Editing an antibody Fv against a Priestia koreensis N-acetyltransferase domain-containing protein

Target sequence: MQSIHSSLDYFITTDQELFDQSFICDYLHNTSYWAKGRPYDVIQKSIHNSLSFGLFKGSPSNKKQVGFARLVTDQATFAYLADVFVVEVERGQGLGKWMVETVLTHPEISDIKRVMLVTNDAHDLYAQFGFTSLATPEKVMELKRQRP

Starting design: VH: DVQLQESGPSLVKPSQTLSLTCSVTGDSVTSQFWSWIRKFPGNRLEYMGYVSFMGFAVYNPSLKSRISITRDTSKNQYYLDLNSVTTEDTATYYCANNRGYYWGQGTLVTVSA VL: DIVLTQSPATLSVTPGNSVSLSCRASQSVKRFLHWYQQKSHESPRLLIKYISTLHSGIPSRFSGSGSGTDFTLSINSVETEDFGMYFCQQGRDYLLTFGGGTKLEIK

Structure prediction before any mutation:
């Protein structure tokens, strides 16, 4: 699946053969506040087991990866949006908004009734897509485990 | 009740820009994906592209260098601009939502000298 | 690009008989195959979505079947109001495409 930006020299794809695995791993491990220190093998496993989206500058034949997003999903009942980023030097062009829309409108995703995410600082972005705080947060439970 | 209505010229000269408006009532232009589709004289349908509820557009690659689909949220309208038309662009043009539930009546645009 | 090939191009039928229209995709479209009708001087109308789900208000004489790359629209006991063009459409990609159409005409 591929989406080409209508006016900017960028595309988004779910074809993981096109992904720059080192770039994604380096960004999540070293730069992200939410995944800092996450082992590379865990990142690679998460990419492969998710519906994952790569954001690229250029064309498929001459590309540079500049962003990423992934959905943890059964593609039927539920999706969790994770690891969304655009590299800092590419921000300010609406690429993050475009990527989130492309993710949410994927044919396997567009009819899913519940999409969830966690964010420290992007509430205004996601609110534009209809995300809200949980109406009943007490119904959401988590099991936190320490990594060995 | 969602209603769509196309408006614009019925005759355009070759090399000019074809410009059409779709007026949306009963829904917001920001609440769905809105498409342009055309029907050629031989009854072939061509999906031209859409504008998303965030204002991003996707175009048919065969039209990419000539097409623009935009919207005006204050007027609740979206637009088609097709540049450098030829007689092969003669068709009935429809606006529709991307899911295909709502269609305008269509407008015939003839491209001739 | 996903190419949809419809056959036959024209189908002549006597009212009251049943017909089947074929749509073949160049690659799998999974469940994202839809059928439209266009009568003379009318806008296209959605008949069937997701292979087999009738759209609201569509008579039960219409049905859809198939999977992956091969799909069929069936009309049981064709009525005079059913004559016109029938198009399949794929929705697996962000860019949608139509088949070439089948013209259903009176024999």
């Amino acid at each position: 699946m591929q989406s080409i930006h209508s006016s900017l020299d960028y595309f988004i794809t779910t074809d993981q053969e096109l992904f720059d695995q080192s770039f994604i791993c380096d960004y999540l491990h070293n730069t992200s506040y939410w995944a800092k220190g996450r082992p590379y093998d865990v990142i690679q496993k998460s990419i492969h087991n998710s519906l994952s989206f790569g954001l690229f500058k250029g064309s498929p034949s001459n590309k540079k990866q500049v962003g990423f997003a992934r959905l943890v999903t059964d593609q039927a009942t539920f999706a969790y949006l994770a690891d969304v980023f655009v590299v800092e030097v590419e921000r300010g062009q609406g690429l993050g908004k475009w990527m989130v829309e492309t993710v949410l409108t994927h044919p396997e995703i567009s009819d899913i009734k519940r999409v969830m995410l966690v964010t420290n600082d992007a509430h205004d972005l996601y609110a534009q897509f209809g995300f809200t705080s949980l109406a009943t947060p007490e119904k959401v439970m988590e099991l936190k485990r320490q990594r060995p | 009740d969602v209603q769509l209505q196309e408006s614009g010229p019925s005759l355009v000269k070759p090399s000019q820009t074809l410009s059409l408006t779709c007026s949306v009532t009963g829904d917001s232009v920001t609440s769905q994906f809105w498409s342009w589709i055309r029907k050629f004289p031989g009854n072939r349908l061509e999906y031209m592209g859409y504008v998303s509820f965030m204002g991003f557009a996707v175009y048919n690659p065969s039209l990419k260098s000539r097409i623009s689909i935009t919207r005006d949220t204050s007027k609740n309208q979206y637009y088609l601009d097709l540049n450098s038309v030829t007689t092969e662009d003669t068709a009935t043009y429809y606006c529709a939502n991307n899911r295909g539930y709502y269609w305008g009546q269509g407008t015939l645009v003839t491209v001739s000298a | 690009d996903i190419v949809l090939t419809q056959s036959p191009a024209t189908l002549s039928v006597t009212p009251g008989n049943s017909v089947s229209l074929s749509c073949r995709a160049s690659q799998s479209v999974k469940r994202f195959l839809h059928w439209y009708q266009q009568k003379s001087h009318e806008s296209p109308r959605l008949l069937i979505k997701y292979i087999s789900t009738l759209h609201s208000g569509i008579p039960s004489r219409f049905s859809g079947s198939g999977s992956g790359t091969d799909f069929t629209l069936s009309i049981n006991s064709v009525e005079t109001e059913d004559f016109g063009m029938y198009f399949c459409q794929q929705g697996r990609d962000y860019l949608l495409t139509f088949g070439g159409g089948t013209k259903l005409e009176i024999k």

All structures and binding outcomes here come from computational prediction, not measurement. Binder residues are marked HC (heavy chain) or LC (light chain) and numbered sequentially along each chain.

The starting design sits across a target helix and the loop after it. On the helix, HC F33 rests against E101 and T105, HC F56 against K97 and W98, and HC M54 against K97 and E101, also reaching Q128 and F129. HC S52 and the HC M54 backbone hydrogen-bond to target E101. On the loop, LC F32 covers P107 and E108, LC K30 and R31 form salt bridges with E108, and HC R99 and LC Y50 engage D111. LC Y94 and HC Y59 touch the target's N-terminal segment. Each trial edits the parent, meaning the best design so far.

1. The edits are A to T at HC position 57, R to K at HC position 99 and Y to F at LC position 94. The variant is predicted to be a far worse binder than the parent and cannot be placed reliably. Lysine may reach target D111 less well than arginine, and phenylalanine has no hydroxyl for the target T102 backbone. HC A57 only grazes the target, but no edit can be singled out.

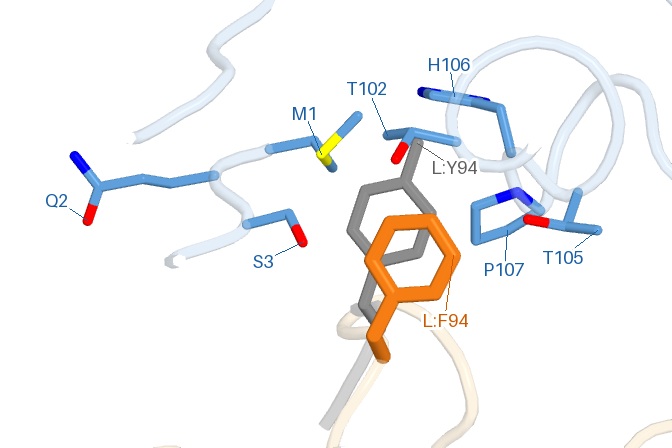
Y to F at LC 94 near target T102 and H106, with the old side chain gray, the new one orange and target residues blue. Here and below, any dashes link polar atoms that lie close in one sampled model; a bond that most other predictions lack is treated as absent in the text.

2. Bearing Y to D at HC position 59, the binder is predicted to bind much less strongly. Tyrosine lies against target S6, and a short, charged aspartate probably cannot replace that packing. The variant's placement is uncertain.

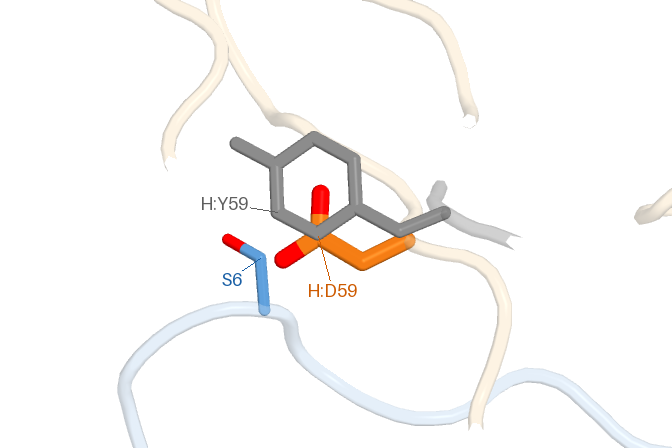
Y to D at HC 59, beside target S6.

3. For F to L at LC position 32, the computed outcome is a large loss, with no dependable structure. The parent's ring covers target P107 and E108. Aromatic faces stack well on proline, which may be why another hydrophobic side chain is not enough.

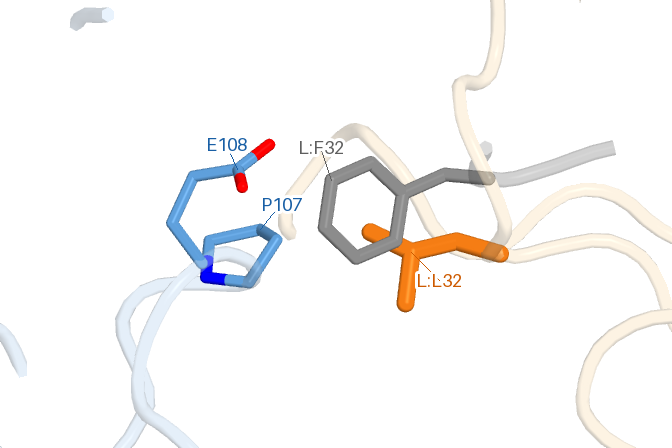
F to L at LC 32, beside target P107 and E108.

4. R to E at LC position 31 sharply reduces predicted affinity. Arginine forms a salt bridge with target E108. The new contacts are unresolved, but reversing the charge plausibly turns attraction into repulsion.

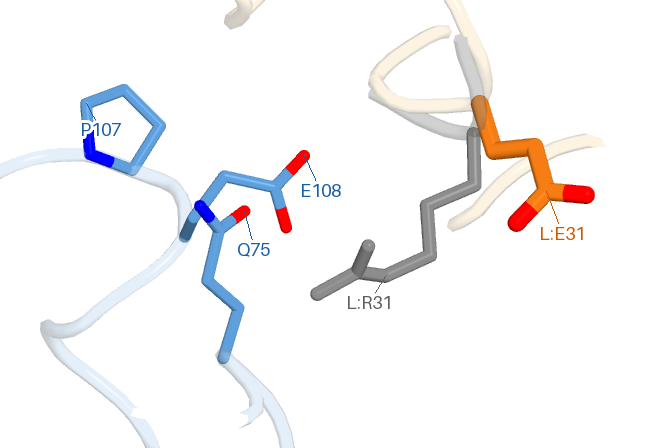
R to E at LC 31, overlaid on the parent's pose near target Q75, P107 and E108.

5. Y to W at LC position 94 leaves modelled binding comparable to the parent's. Tryptophan keeps tyrosine's packing with target M1, S3, T102 and H106 and its hydrogen bond to the T102 backbone. It also reaches target Q2 and F53 and hydrogen-bonds to T105. Added contacts need not improve a design, and the starting design remains the parent.

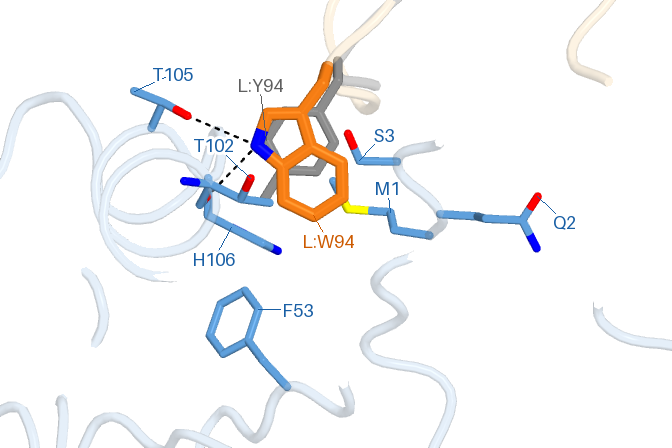
Y to W at LC 94, among target M1, F53, T102, T105 and H106.

6. The variant with R to Y at LC position 31 is predicted to be a far worse binder, without a trustworthy pose. Since neutral and acidic replacements both fare badly, losing the positive partner for target E108 is a likelier shared cause than repulsion.

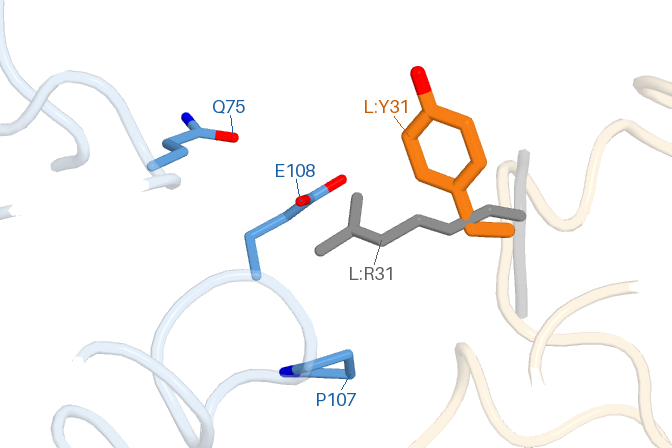
R to Y at LC 31, overlaid on the parent's pose near target Q75, P107 and E108.

7. With F to H at HC position 33, F to V at HC position 53 and R to W at LC position 92, the binder is predicted to bind more strongly. HC H33 only brushes target E101 and T105, where phenylalanine packs, while HC V53 gains a backbone hydrogen bond to E101. LC W92 replaces a glancing contact with packing across target M1, H106, P107 and E108, and LC K30 loses its salt bridge. The credit cannot be divided from this trial, and all three edits enter the parent.

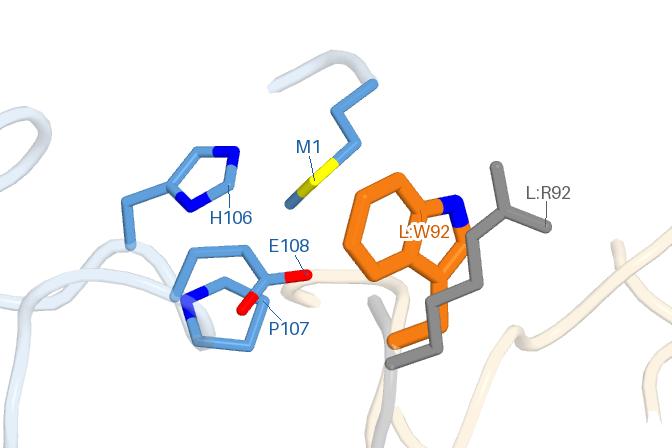
R to W at LC 92, beside target M1, H106, P107 and E108.

8. For F to V at HC position 56, K to H at LC position 30 and R to F at LC position 31, the computed outcome is a large loss, and placement is unreliable. Valine offers target K97 and W98 less surface, and the LC edits strip positive charge from around target E108. Either could contribute.

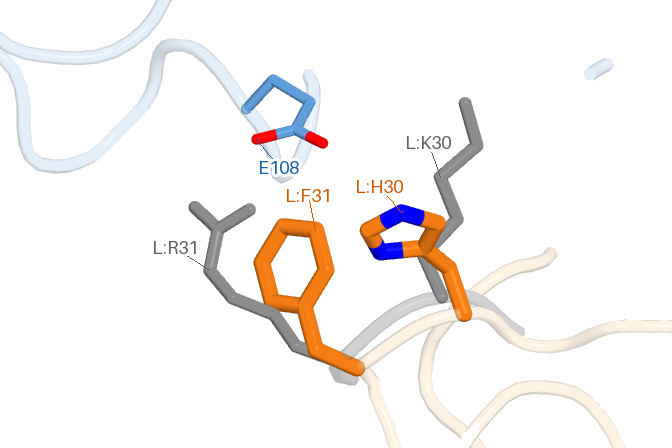
K to H at LC 30 and R to F at LC 31, overlaid on the parent's pose near target E108.

9. M to L at HC position 54 greatly reduces predicted affinity, leaving no clear binding mode. Flexible, unbranched methionine fits among target K97, E101 and F129, where branched leucine may sit awkwardly.

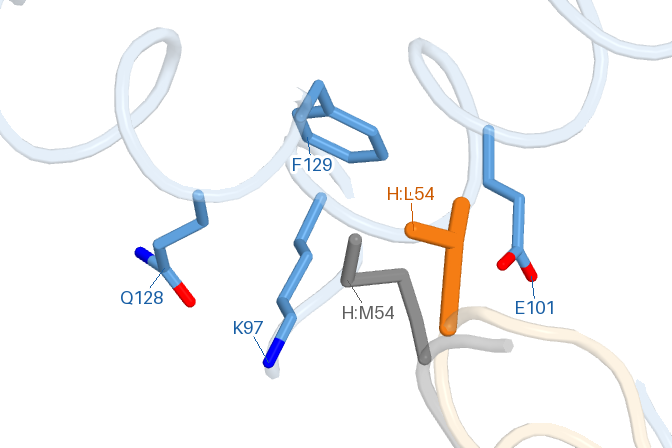
M to L at HC 54, overlaid on the parent's pose near target K97, E101, Q128 and F129.

10. H to K at HC position 33 leaves modelled binding far below the parent's. Histidine only skims target E101 and T105, and the variant cannot be placed with confidence, so the contacts do not explain the drop. A nearby acid does not guarantee that lysine will help.

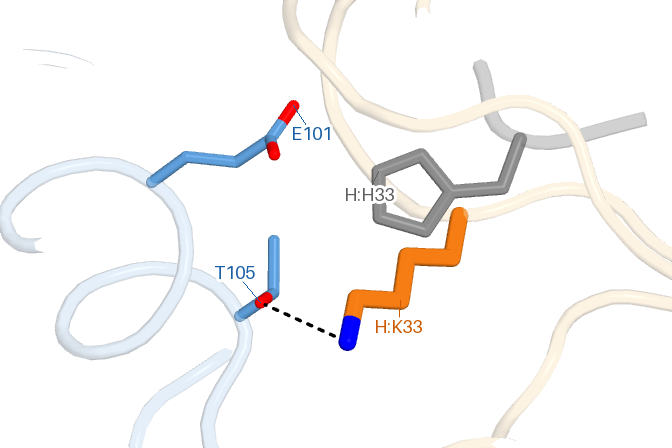
H to K at HC 33, beside target E101 and T105.

11. The variant with N to W at HC position 98 is predicted to be a better binder. Asparagine makes no lasting target contact, whereas tryptophan leans on target T105. HC H33 now packs against target E101 and hydrogen-bonds to T105, which LC Y94 also reaches. The large ring seems to fill a gap and settle its neighbours. This becomes the parent.

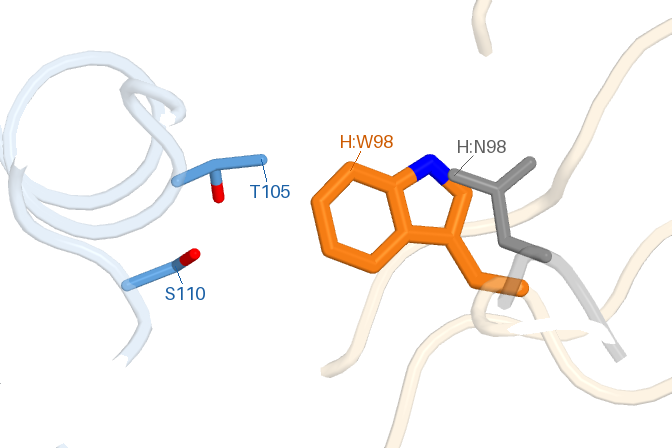
N to W at HC 98, beside target T105 and S110.

12. Bearing S to N at HC position 52, the binder is predicted to bind far less strongly, in no well-defined orientation. Serine hydrogen-bonds to target E101. Asparagine can also donate hydrogen bonds, but may be too large for this closely surrounded glutamate.

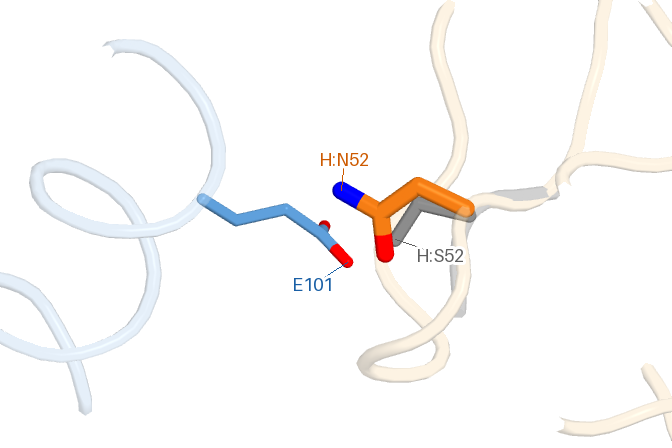
S to N at HC 52, overlaid on the parent's pose near target E101.

13. For R to G at HC position 99, Y to I at LC position 50 and Y to R at LC position 94, the computed outcome is a large loss, with no reliable complex. The edits remove the side chains that bond to target D111 and the ring between target M1 and T102. Their separate costs are unknown.

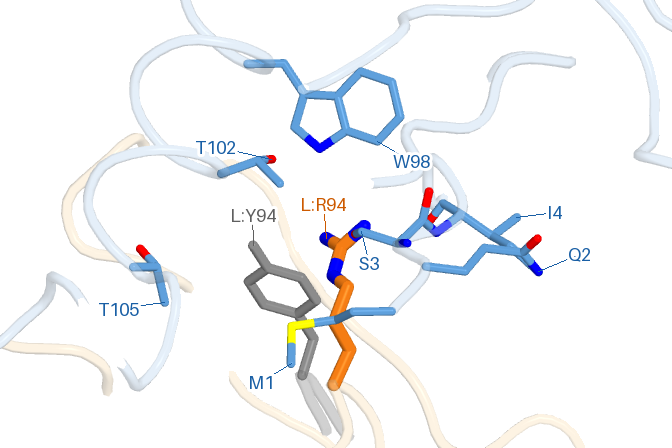
Y to R at LC 94, overlaid on the parent's pose near target M1, S3, T102 and T105.

14. W to R at LC position 92 enhances predicted affinity. The restored arginine gives up tryptophan's broad packing and merely grazes target M1 and P107, but LC K30 regains its salt bridge with target E108. Charge pairing appears to be worth more here than extra surface, which suggests that the gain in trial 7 comes from the HC edits. The reversal is carried forward.

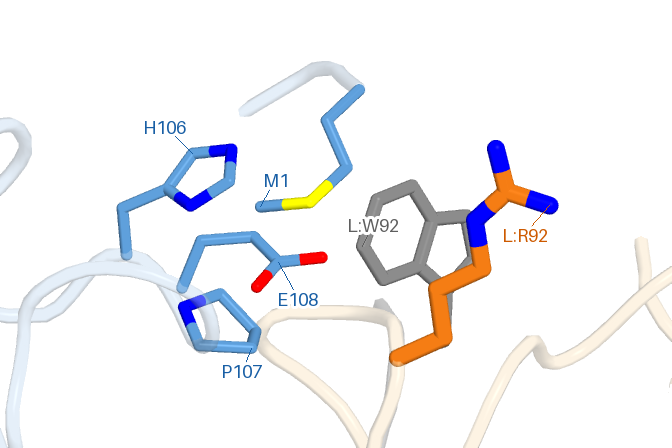
W to R at LC 92, beside target M1, H106, P107 and E108.

15. V to F at HC position 53 leaves modelled binding much weaker than the parent's. Phenylalanine meets target F129, but the backbone hydrogen bond to target E101 disappears. So do HC H33's packing on E101 and HC R99's hydrogen bond to target S110. This isolated reversal supports valine, whose smaller size probably lets the loop approach the helix.

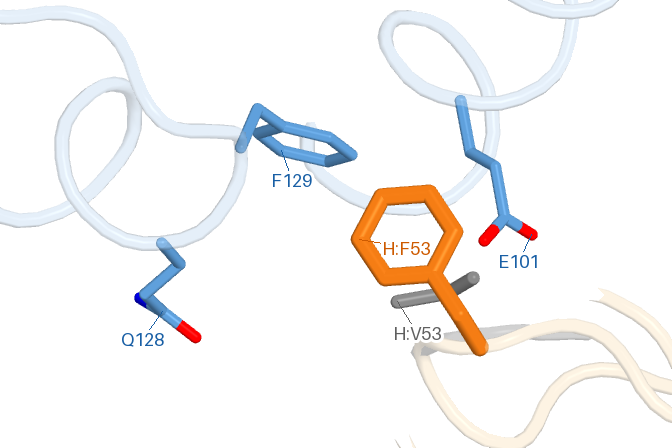
V to F at HC 53, beside target E101, Q128 and F129.

16. The variant with M to V at HC position 54 is predicted to be a far worse binder. Valine still contacts target K97, E101, Q128 and F129, and HC S52 gains packing on E101, but HC positions 53 and 54 lose their backbone hydrogen bonds to it. As with leucine, branching may disturb the loop's seating.

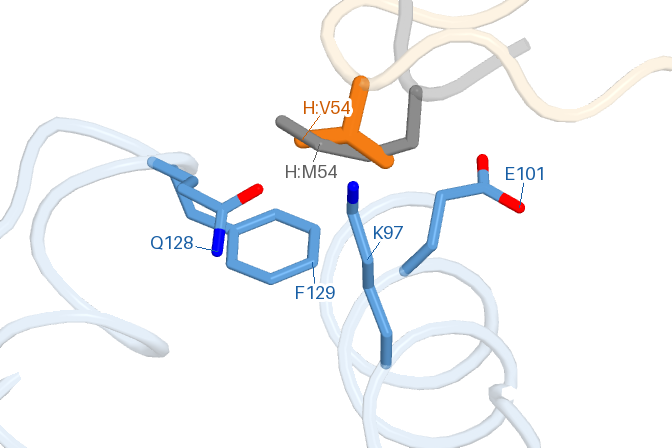
M to V at HC 54, among target K97, E101, Q128 and F129.

17. Bearing R to H at HC position 99, the binder is predicted to bind much less strongly. Arginine hydrogen-bonds to target S110 and pairs with D111, while the shorter, mostly neutral histidine just brushes target P107. The binder shifts: HC W98 meets target M1 and P107 and LC K30 pairs with target D15, but HC H33, V53 and M54 lose helix contacts. Arginine therefore seems to anchor the pose.

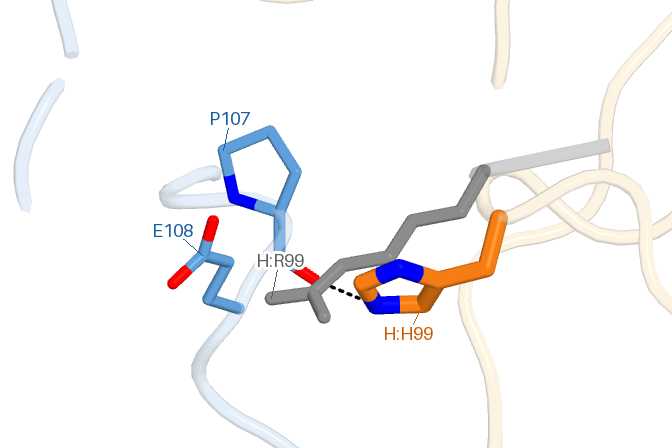
R to H at HC 99 near target P107 and E108, with the parent overlaid on the new pose.

The best design is the one from trial 14, predicted to bind far better than the start through a confidently modelled interface. It carries three HC edits: F to H at position 33, F to V at position 53 and N to W at position 98.

Final design: VH: DVQLQESGPSLVKPSQTLSLTCSVTGDSVTSQHWSWIRKFPGNRLEYMGYVSVMGFAVYNPSLKSRISITRDTSKNQYYLDLNSVTTEDTATYYCANWRGYYWGQGTLVTVSA VL: DIVLTQSPATLSVTPGNSVSLSCRASQSVKRFLHWYQQKSHESPRLLIKYISTLHSGIPSRFSGSGSGTDFTLSINSVETEDFGMYFCQQGRDYLLTFGGGTKLEIK

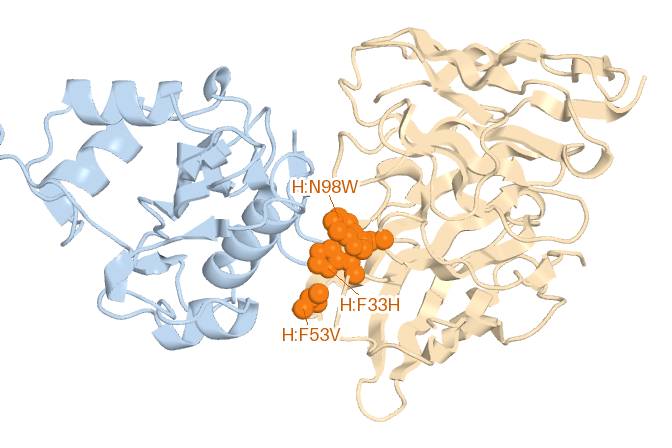
The final complex, with the target pale blue, the binder pale orange and side chains that differ from the start as orange spheres.

On the target helix, the predictions favor a close fit around E101: small, polar HC S52, compact HC V53 and unbranched HC M54, the last two bonding through their backbones. At target T105 they favor bulky HC W98 beside hydrogen-bonding HC H33. On the acidic loop they favor positive partners, with LC K30 and R31 for target E108 and HC R99 for target D111. Aromatic rings suit LC position 32, HC position 59 and LC position 94, where tyrosine and tryptophan do about equally well. HC F56 and LC Y50 also line the interface, but neither is tested alone.

The predictions disfavor removing those positive charges, enlarging HC position 52 or 53, branching at HC position 54, lysine at HC position 33, and extra packing that costs a salt bridge or backbone hydrogen bond.